Q: A tryptophan sits in a loop of our target, a Paenibacillus tail fiber assembly protein. How does a nanobody best fit the surface around it?

The target: MSKIGPKVYYRKTTGEVIYITSQVESPWAVETTKEQDMGFYPQLKGFDPEQVDVLKLEFDKYTEDFTRAKSYWVNPDTGKLEFAYVDTGESKPDYQAPLTEQVSDLKARQDSTEAALLALMDVTKA

The starting nanobody: QVQLQESGGGLVQPGGSLRLSCAASGSVSGIEYMGWYRQAPGKQREPVAISNFLGTTHYAEPVKGRFTISRDNAQNKVYLQMNSLKPEDTAVYYCWLTYGGLPGRSWGQGTQVTVSS

A model of the two together, with the target as the first chain:
């Protein structure tokens, strides 16, 4: 069973997302190229390929982020996908890193803190 | 949001034929893959046939030569012509598609196909 994640096509200079391809799980799923996608999808036709970039995502990794977000873009300064989860009523969305990654980072820091505490407890016993 | 409705299931004798239909409604632009899965009692759901956006079709080995998938993009329908049906084809058949965006998938409610003498 092959799993193909979505591809985010965006304008290089602004980070505006133009189109997100579907993700698919199938024994017959085949990865497509930028050229194939830009020739097939009406939303991508007419763009100069040099003005468009693509960000490949892992299958199912950001599904919750896309479901909860009000908007999203690819930050042109970092090249990373970012989400705005709340509508502030302001003209600029409050973009941030995916919550999925933020939770993972917090768990990693929690694990490191626990390991450091256990190591400190061993030293104080000696 | 895309809704799917299957039809055409039923009871048929071995060697018989059925034609399943699936109609997609809602925001149907950007449909990429369309296809059929099936699930027999006590078994995991398995792929049967797929039609991709490049016009390529694929079939699971047990149904090759007997089943034919087709799609009508103008009406947003997909069909499964099932010929030479066997008792092992007995299952609930689900229509399935993908579309742009996320989560980007929809499933039908299923239609029962029963092949029995």
């Amino acid at each position: 069973m092959s799993k193909i994640g979505p591809k985010v096509y965006y304008r290089k200079t602004t980070g505006e997302v133009i189109y997100i391809t579907s993700q698919v799980e199938s024994p017959w799923a085949v990865e497509t190229t930028k050229e194939q996608d830009m020739g097939f999808y009406p939303q991508l036709k007419g763009f100069d390929p040099e003005q468009v970039d693509v960000l490949k995502l892992e299958f199912d990794k950001y599904t919750e982020d896309f479901t909860r977000a009000k908007s999203y873009w690819v930050n042109p300064d970092t090249g990373k996908l970012e989400f705005a989860y709340v509508d502030t009523g302001e003209s600029k969305p409050d973009y941030q890193a995916p919550l999925t990654e933020q939770v993972s980072d917090l768990k990693a820091r929690q694990d490191s803190t626990e390991a450091a505490l256990l190591a400190l407890m061993d030293v104080t016993k000696a | 949001q895309v809704q799917l409705q299957e039809s055409g299931g039923g009871l048929v004798q071995p060697g018989g034929s059925l034609r399943l239909s699936c109609a997609a409604s809602g925001s149907v632009s950007g449909i990429e893959y369309m296809g059929w899965y099936r699930q027999a009692p006590g078994k995991q759901r398995e792929p049967v046939a797929i039609s991709n956006f490049l016009g390529t079709t694929h079939y699971a080995e047990p149904v090759k030569g007997r089943f034919t998938i087709s799609r009508d993009n103008a009406q947003n329908k997909v069909y499964l012509q099932m010929n030479s049906l066997k008792p092992e084809d007995t299952a609930v058949y689900y229509c399935w598609l993908t579309y742009g965006g996320l989560p980007g998938r929809s499933w039908g409610q299923g239609t029962q196909v029963t092949v029995s003498s």

A: We can compare candidates with the working design, the best so far. All structures and effects are computed, and none is confirmed by experiment. Numbering runs sequentially along each chain, not by an antibody scheme. Substituted residues are the nanobody's, and those they touch are the target's.

Q: I50 in CDR2 packs against the target's W28. Is I50M predicted to bind more strongly or more weakly?

A: More strongly, so it becomes the working design. M50 touches the same tryptophan, and its flexible chain may fit the ring better.

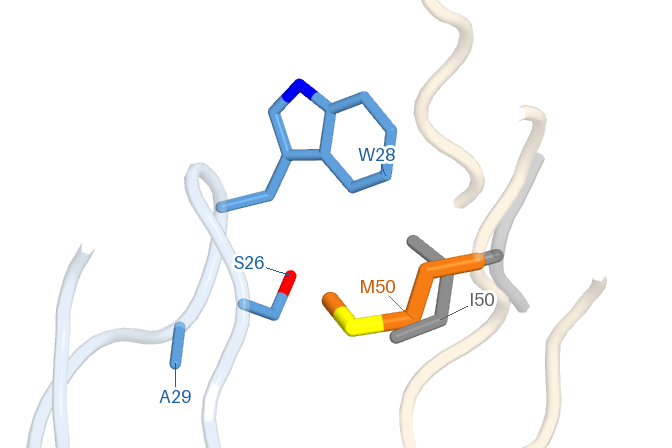
I50M near target S26, W28 and A29, with the old side chain gray, the new one orange and the target blue. Only one of the repeated predictions is pictured each time, with dashes for its possible hydrogen bonds; only those that persist from model to model count as bonds in the text.

Q: L54 has no steady partner, H58 touches W28, and P103 touches F66. Is L54T+H58Q+P103Y predicted to be enhancing, neutral or detrimental?

A: Neutral, so it is not adopted. T54 reaches Q36, Q58 stays on W28, and Y103 hydrogen-bonds to T63's backbone. Bonds lost by the nanobody's E32 and T98 may offset these gains.

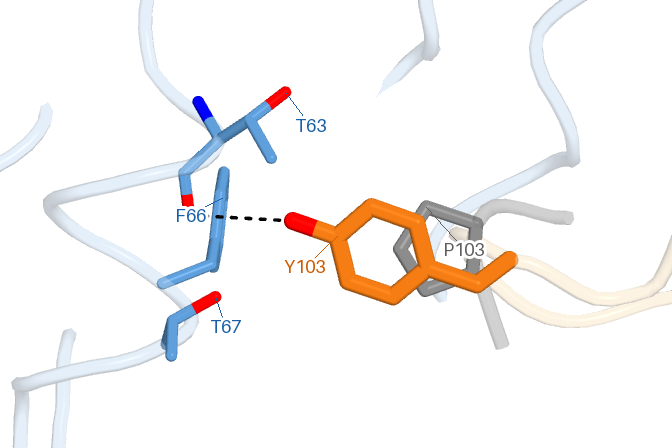
P103Y near target T63, F66 and T67, with the old binder laid onto the new pose.

Q: G101 in CDR3 forms a backbone hydrogen bond with I20. On predicted binding, keep or toss G101W?

A: Either; it is about level, and glycine stays. Tryptophan covers P6, I20, Q23 and F66, but the backbone bond disappears, perhaps cancelling the benefit.

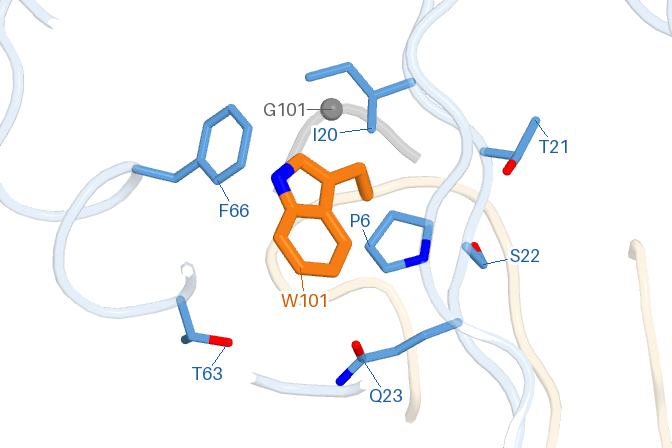
G101W near target P6, I20, Q23 and F66.

Q: R105 in CDR3 hydrogen-bonds to E25's backbone. How would R105P change modelled engagement?

A: It weakens it. Proline has no hydrogen to donate and makes no steady contact, which probably explains the drop.

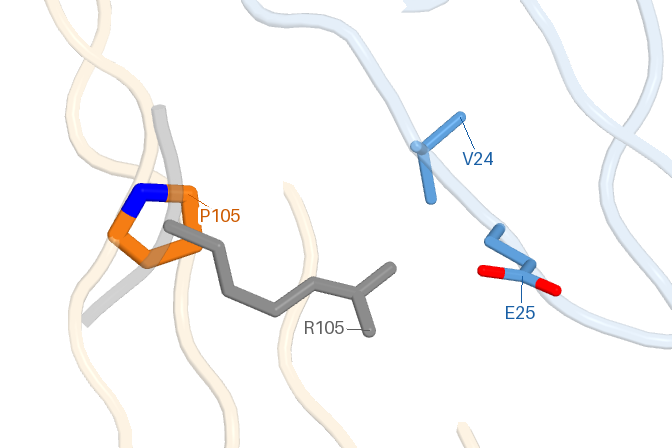
R105P near target V24 and E25.

Q: Y99 grazes S22, G100 lies lightly against Y19, I20 and S22, and R105 bonds to E25. Does Y99F+G100L+R105Y weaken or strengthen predicted binding?

A: It weakens it greatly, and the model cannot place the nanobody reliably. Crowding at position 100 is plausible, but no single substitution can be blamed.

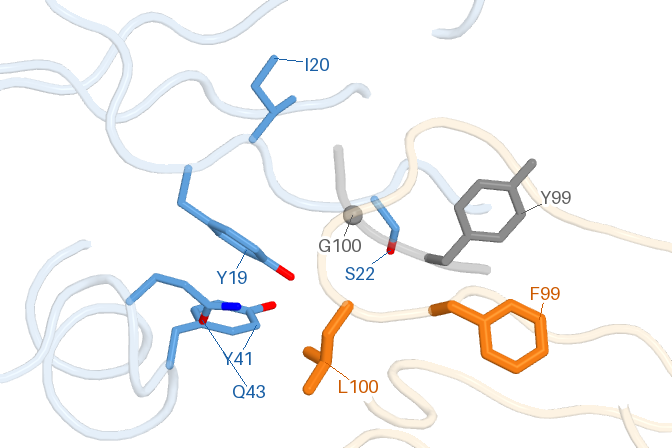
G100L+Y99F near target Y19, I20 and S22, with the variant laid onto the earlier pose.

Q: T98 in CDR3 hydrogen-bonds to S22. Is T98V a stronger or weaker binder in the prediction?

A: Weaker. Valine rests on V24, and the nanobody's E32 loses contacts too. Since valine is similar in size, the missing hydroxyl likely matters.

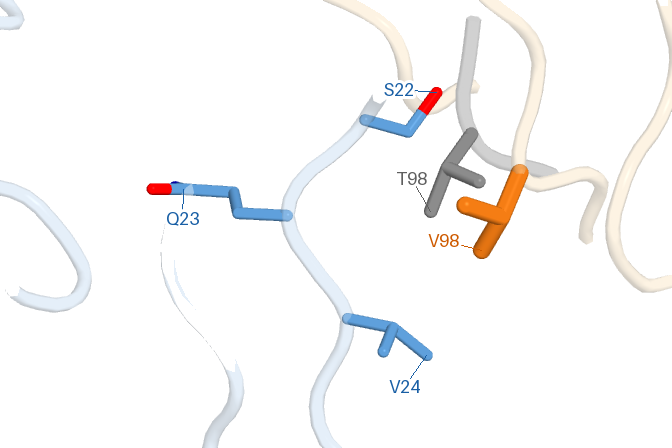
T98V near target S22 and V24.

Q: F53 in CDR2 lies against T32 and F40. How would you classify F53Y's predicted effect?

A: Enhancing, and it is carried forward. Y53 retains that packing and hydrogen-bonds to D37 and the backbones of Q36 and D37. The added hydroxyl appears to anchor the ring to this helix.

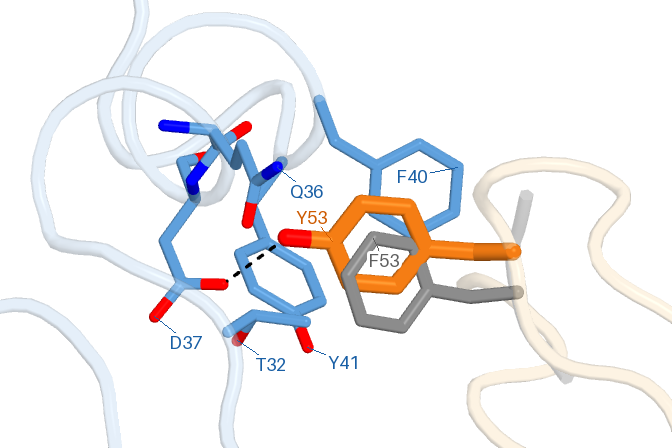
F53Y near target T32, Q36, D37 and F40.

Q: With Y53 in place, G101 still bonds to I20. Keep or toss G101W here?

A: Either; predicted binding is unaffected, so glycine remains. Tryptophan now preserves that bond and spreads across P6, I20, Q23, T63 and F66, but the nanobody's T98 and G100 lose bonds to S22 and Y19. The extra bulk seems only to trade contacts.

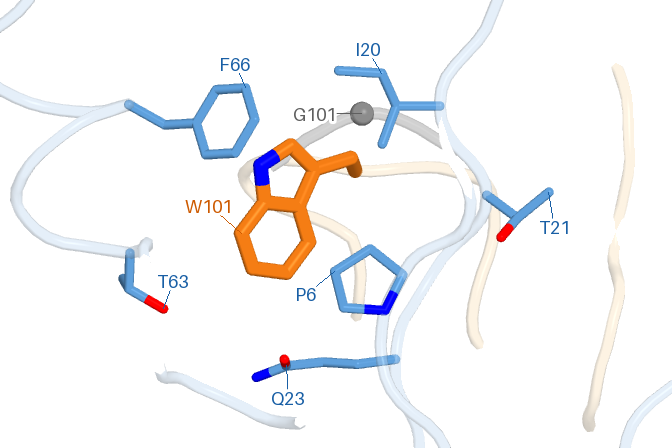
G101W near target P6, I20, Q23, T63 and F66.

Q: E32 in CDR1 hydrogen-bonds to Y19, S22 and Y41, Y59 grazes W28, and G100's backbone bonds to Y19. What does E32D+Y59N+G100Q do to modelled engagement?

A: It weakens it. The shorter D32 no longer reaches Y19, Q100 packs there instead of bonding, and N59 remains peripheral. The nanobody's G101 also loses its bond to I20, so disturbed backbone pairing may contribute.

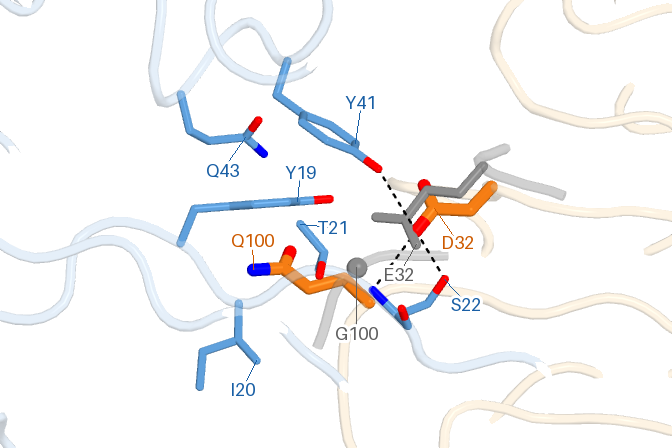
E32D+G100Q near target Y19, I20, S22 and Y41.

Q: I31 brushes F40, Y99 brushes S22, and P103 now has no steady partner. Does I31V+Y99A+P103I weaken or strengthen predicted binding?

A: It strengthens it, giving a new working design. The replacements themselves hardly touch the target, but the nanobody's G101 gains a bond to Y19 and its L102 reaches Y72. CDR3 may settle better, though which substitution helps is unclear.

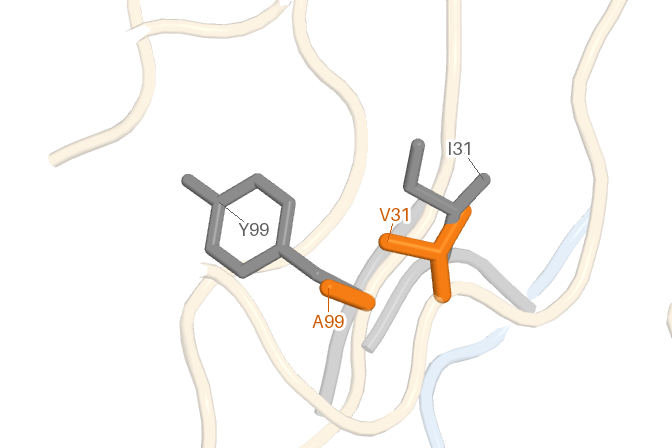
I31V+Y99A, with no target residue close enough to draw.

Q: E32 hydrogen-bonds to S22 and Y41. Is E32Y expected to bind more strongly or more weakly?

A: More weakly. Tyrosine gives up those bonds and lies against the target's T32 and F40, while the nanobody's Y53 loses contacts. The rings may compete for one patch.

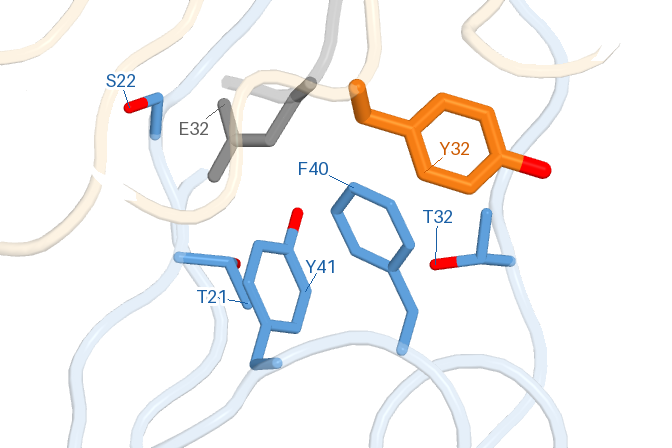
E32Y near target S22, T32, F40 and Y41.

Q: V31 brushes F40, M50 touches W28, and T98 bonds to S22. How does the prediction classify V31I+M50I+T98P?

A: Strongly detrimental, with no reliable binding pose. Both isoleucines were accommodated in the starting design, so suspicion falls on proline, which removes the hydroxyl and constrains the backbone.

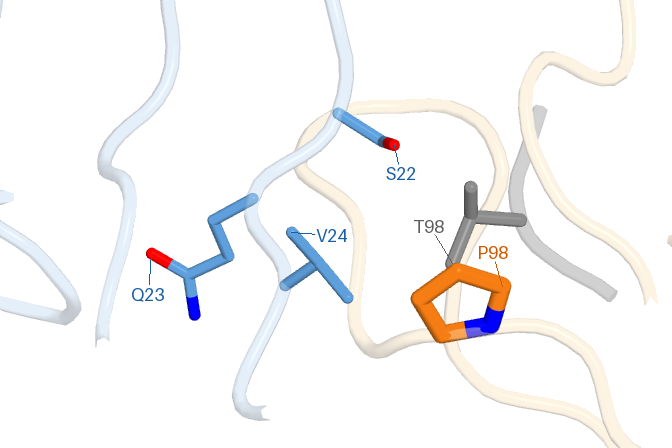
T98P near target S22 and V24, with the variant laid onto the earlier pose.

Q: Y59 and G104 only skim W28 and S22, while R105 bonds to E25. Keep or toss Y59H+G104A+R105M?

A: Toss; predicted binding worsens. H59 and A104 contribute little contact, and M105 packs against V24 and E25 without the hydrogen bond. That loss may matter, as with R105P.

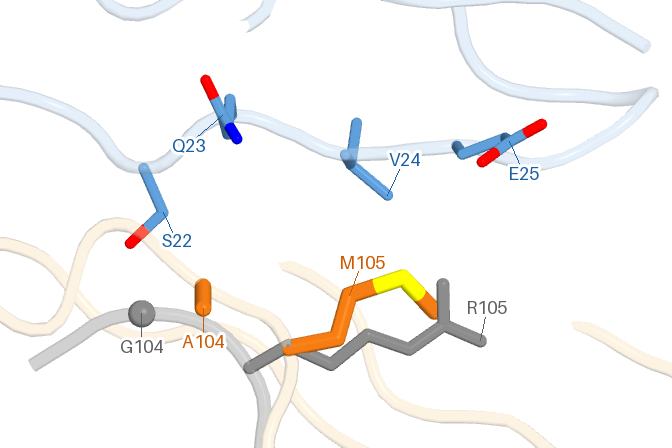
R105M+G104A near target S22, V24 and E25.

Q: S29 skims Y19 and Q43, Y33 packs on V24 and bonds to V30's backbone, and G100 bonds to Y19. How would S29T+Y33R+G100R change modelled engagement?

A: It weakens it sharply. T29 and R100 find no steady partner, R33 keeps only V24, and the nanobody's G101 loses its bonds to Y19 and I20. A side chain at position 100 may again disrupt the loop, though it is never tested alone.

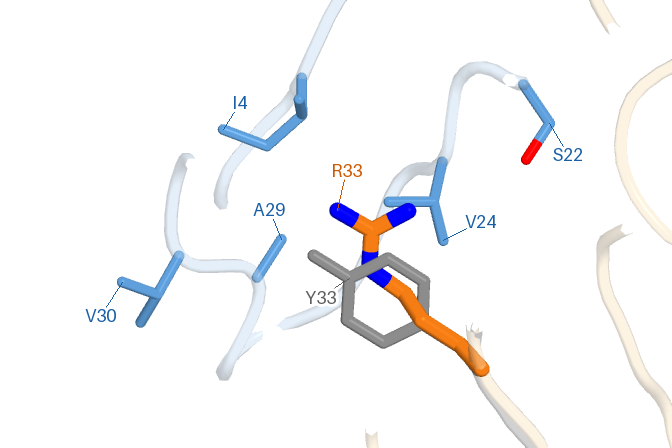
Y33R near target V24 and V30.

Q: Y33 touches V24 and bonds to V30, while Y59 and G104 are marginal contacts. Does Y33F+Y59R+G104R weaken or strengthen predicted binding?

A: It weakens it. F33 cannot bond to V30, R59 only grazes W28, and R104 skims D60, T63 and E64. The nanobody's L102 also leaves I20 and F66, so both the missing hydroxyl and a shifted CDR3 could be responsible.

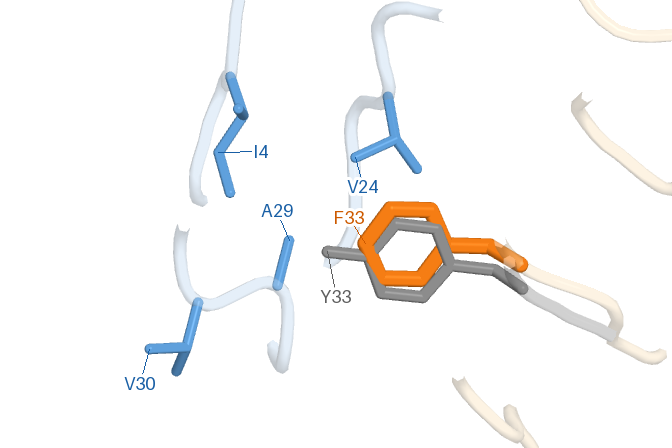
Y33F near target V24 and V30.

Q: G30 in CDR1 brushes Y19, F40 and Y41, Y59 brushes W28, and A99 brushes S22. Is G30N+Y59R+A99I a stronger or weaker predicted binder?

A: Stronger, and it is adopted. N30 hydrogen-bonds to Y19 and Q43 and packs against Y19 and Y41, while R59 and I99 stay peripheral. The new amide is the likeliest cause, though it is not isolated.

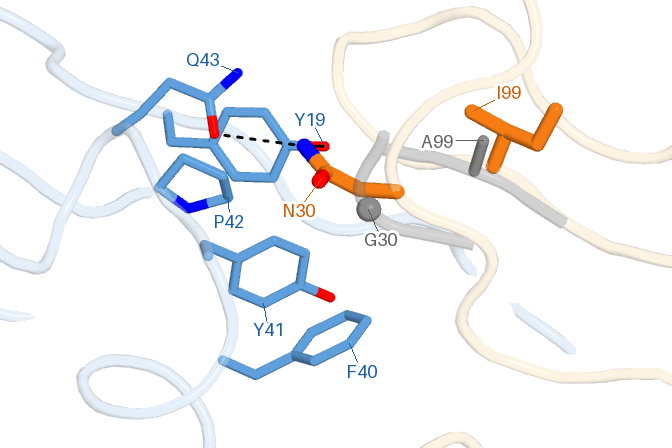
G30N+A99I near target Y19, Y41 and Q43.

Q: Which design is best overall?

A: That last candidate, predicted to bind far better than the start, with a confidently modelled interface. It carries G30N+I31V+I50M+F53Y+Y59R+Y99I+P103I.

Its sequence: QVQLQESGGGLVQPGGSLRLSCAASGSVSNVEYMGWYRQAPGKQREPVAMSNYLGTTHRAEPVKGRFTISRDNAQNKVYLQMNSLKPEDTAVYYCWLTIGGLIGRSWGQGTQVTVSS

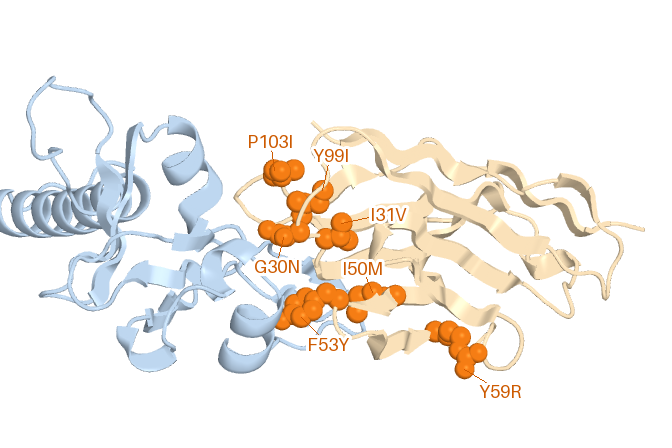
The final complex, with the target pale blue, the binder pale orange and side chains differing from the start as orange spheres.

Q: What does this target want from a binder?

A: The predictions favor enclosing the target's W28 with the nanobody's P47, M50, H58 and A60, methionine beating isoleucine at 50. Elsewhere they favor packing combined with well-placed polar groups: tyrosine at 53 for the target's D37 and F40, glutamate at 32 and threonine at 98 for its S22, and probably asparagine at 30 for its Y19 and Q43. Tyrosine at 33 and arginine at 105 appear to suit target backbone at V30 and E25.

In CDR3, they favor leaving glycine at 100, with G101's backbone paired to the target's Y19 and I20, W96 on its V24, and L102 on its I20, F66 and Y72. Tryptophan at 101 brings no predicted gain. Avoid proline at 98 or 105, bulk at 100, and trading the hydrogen bonds at 32 or 98 for packing alone.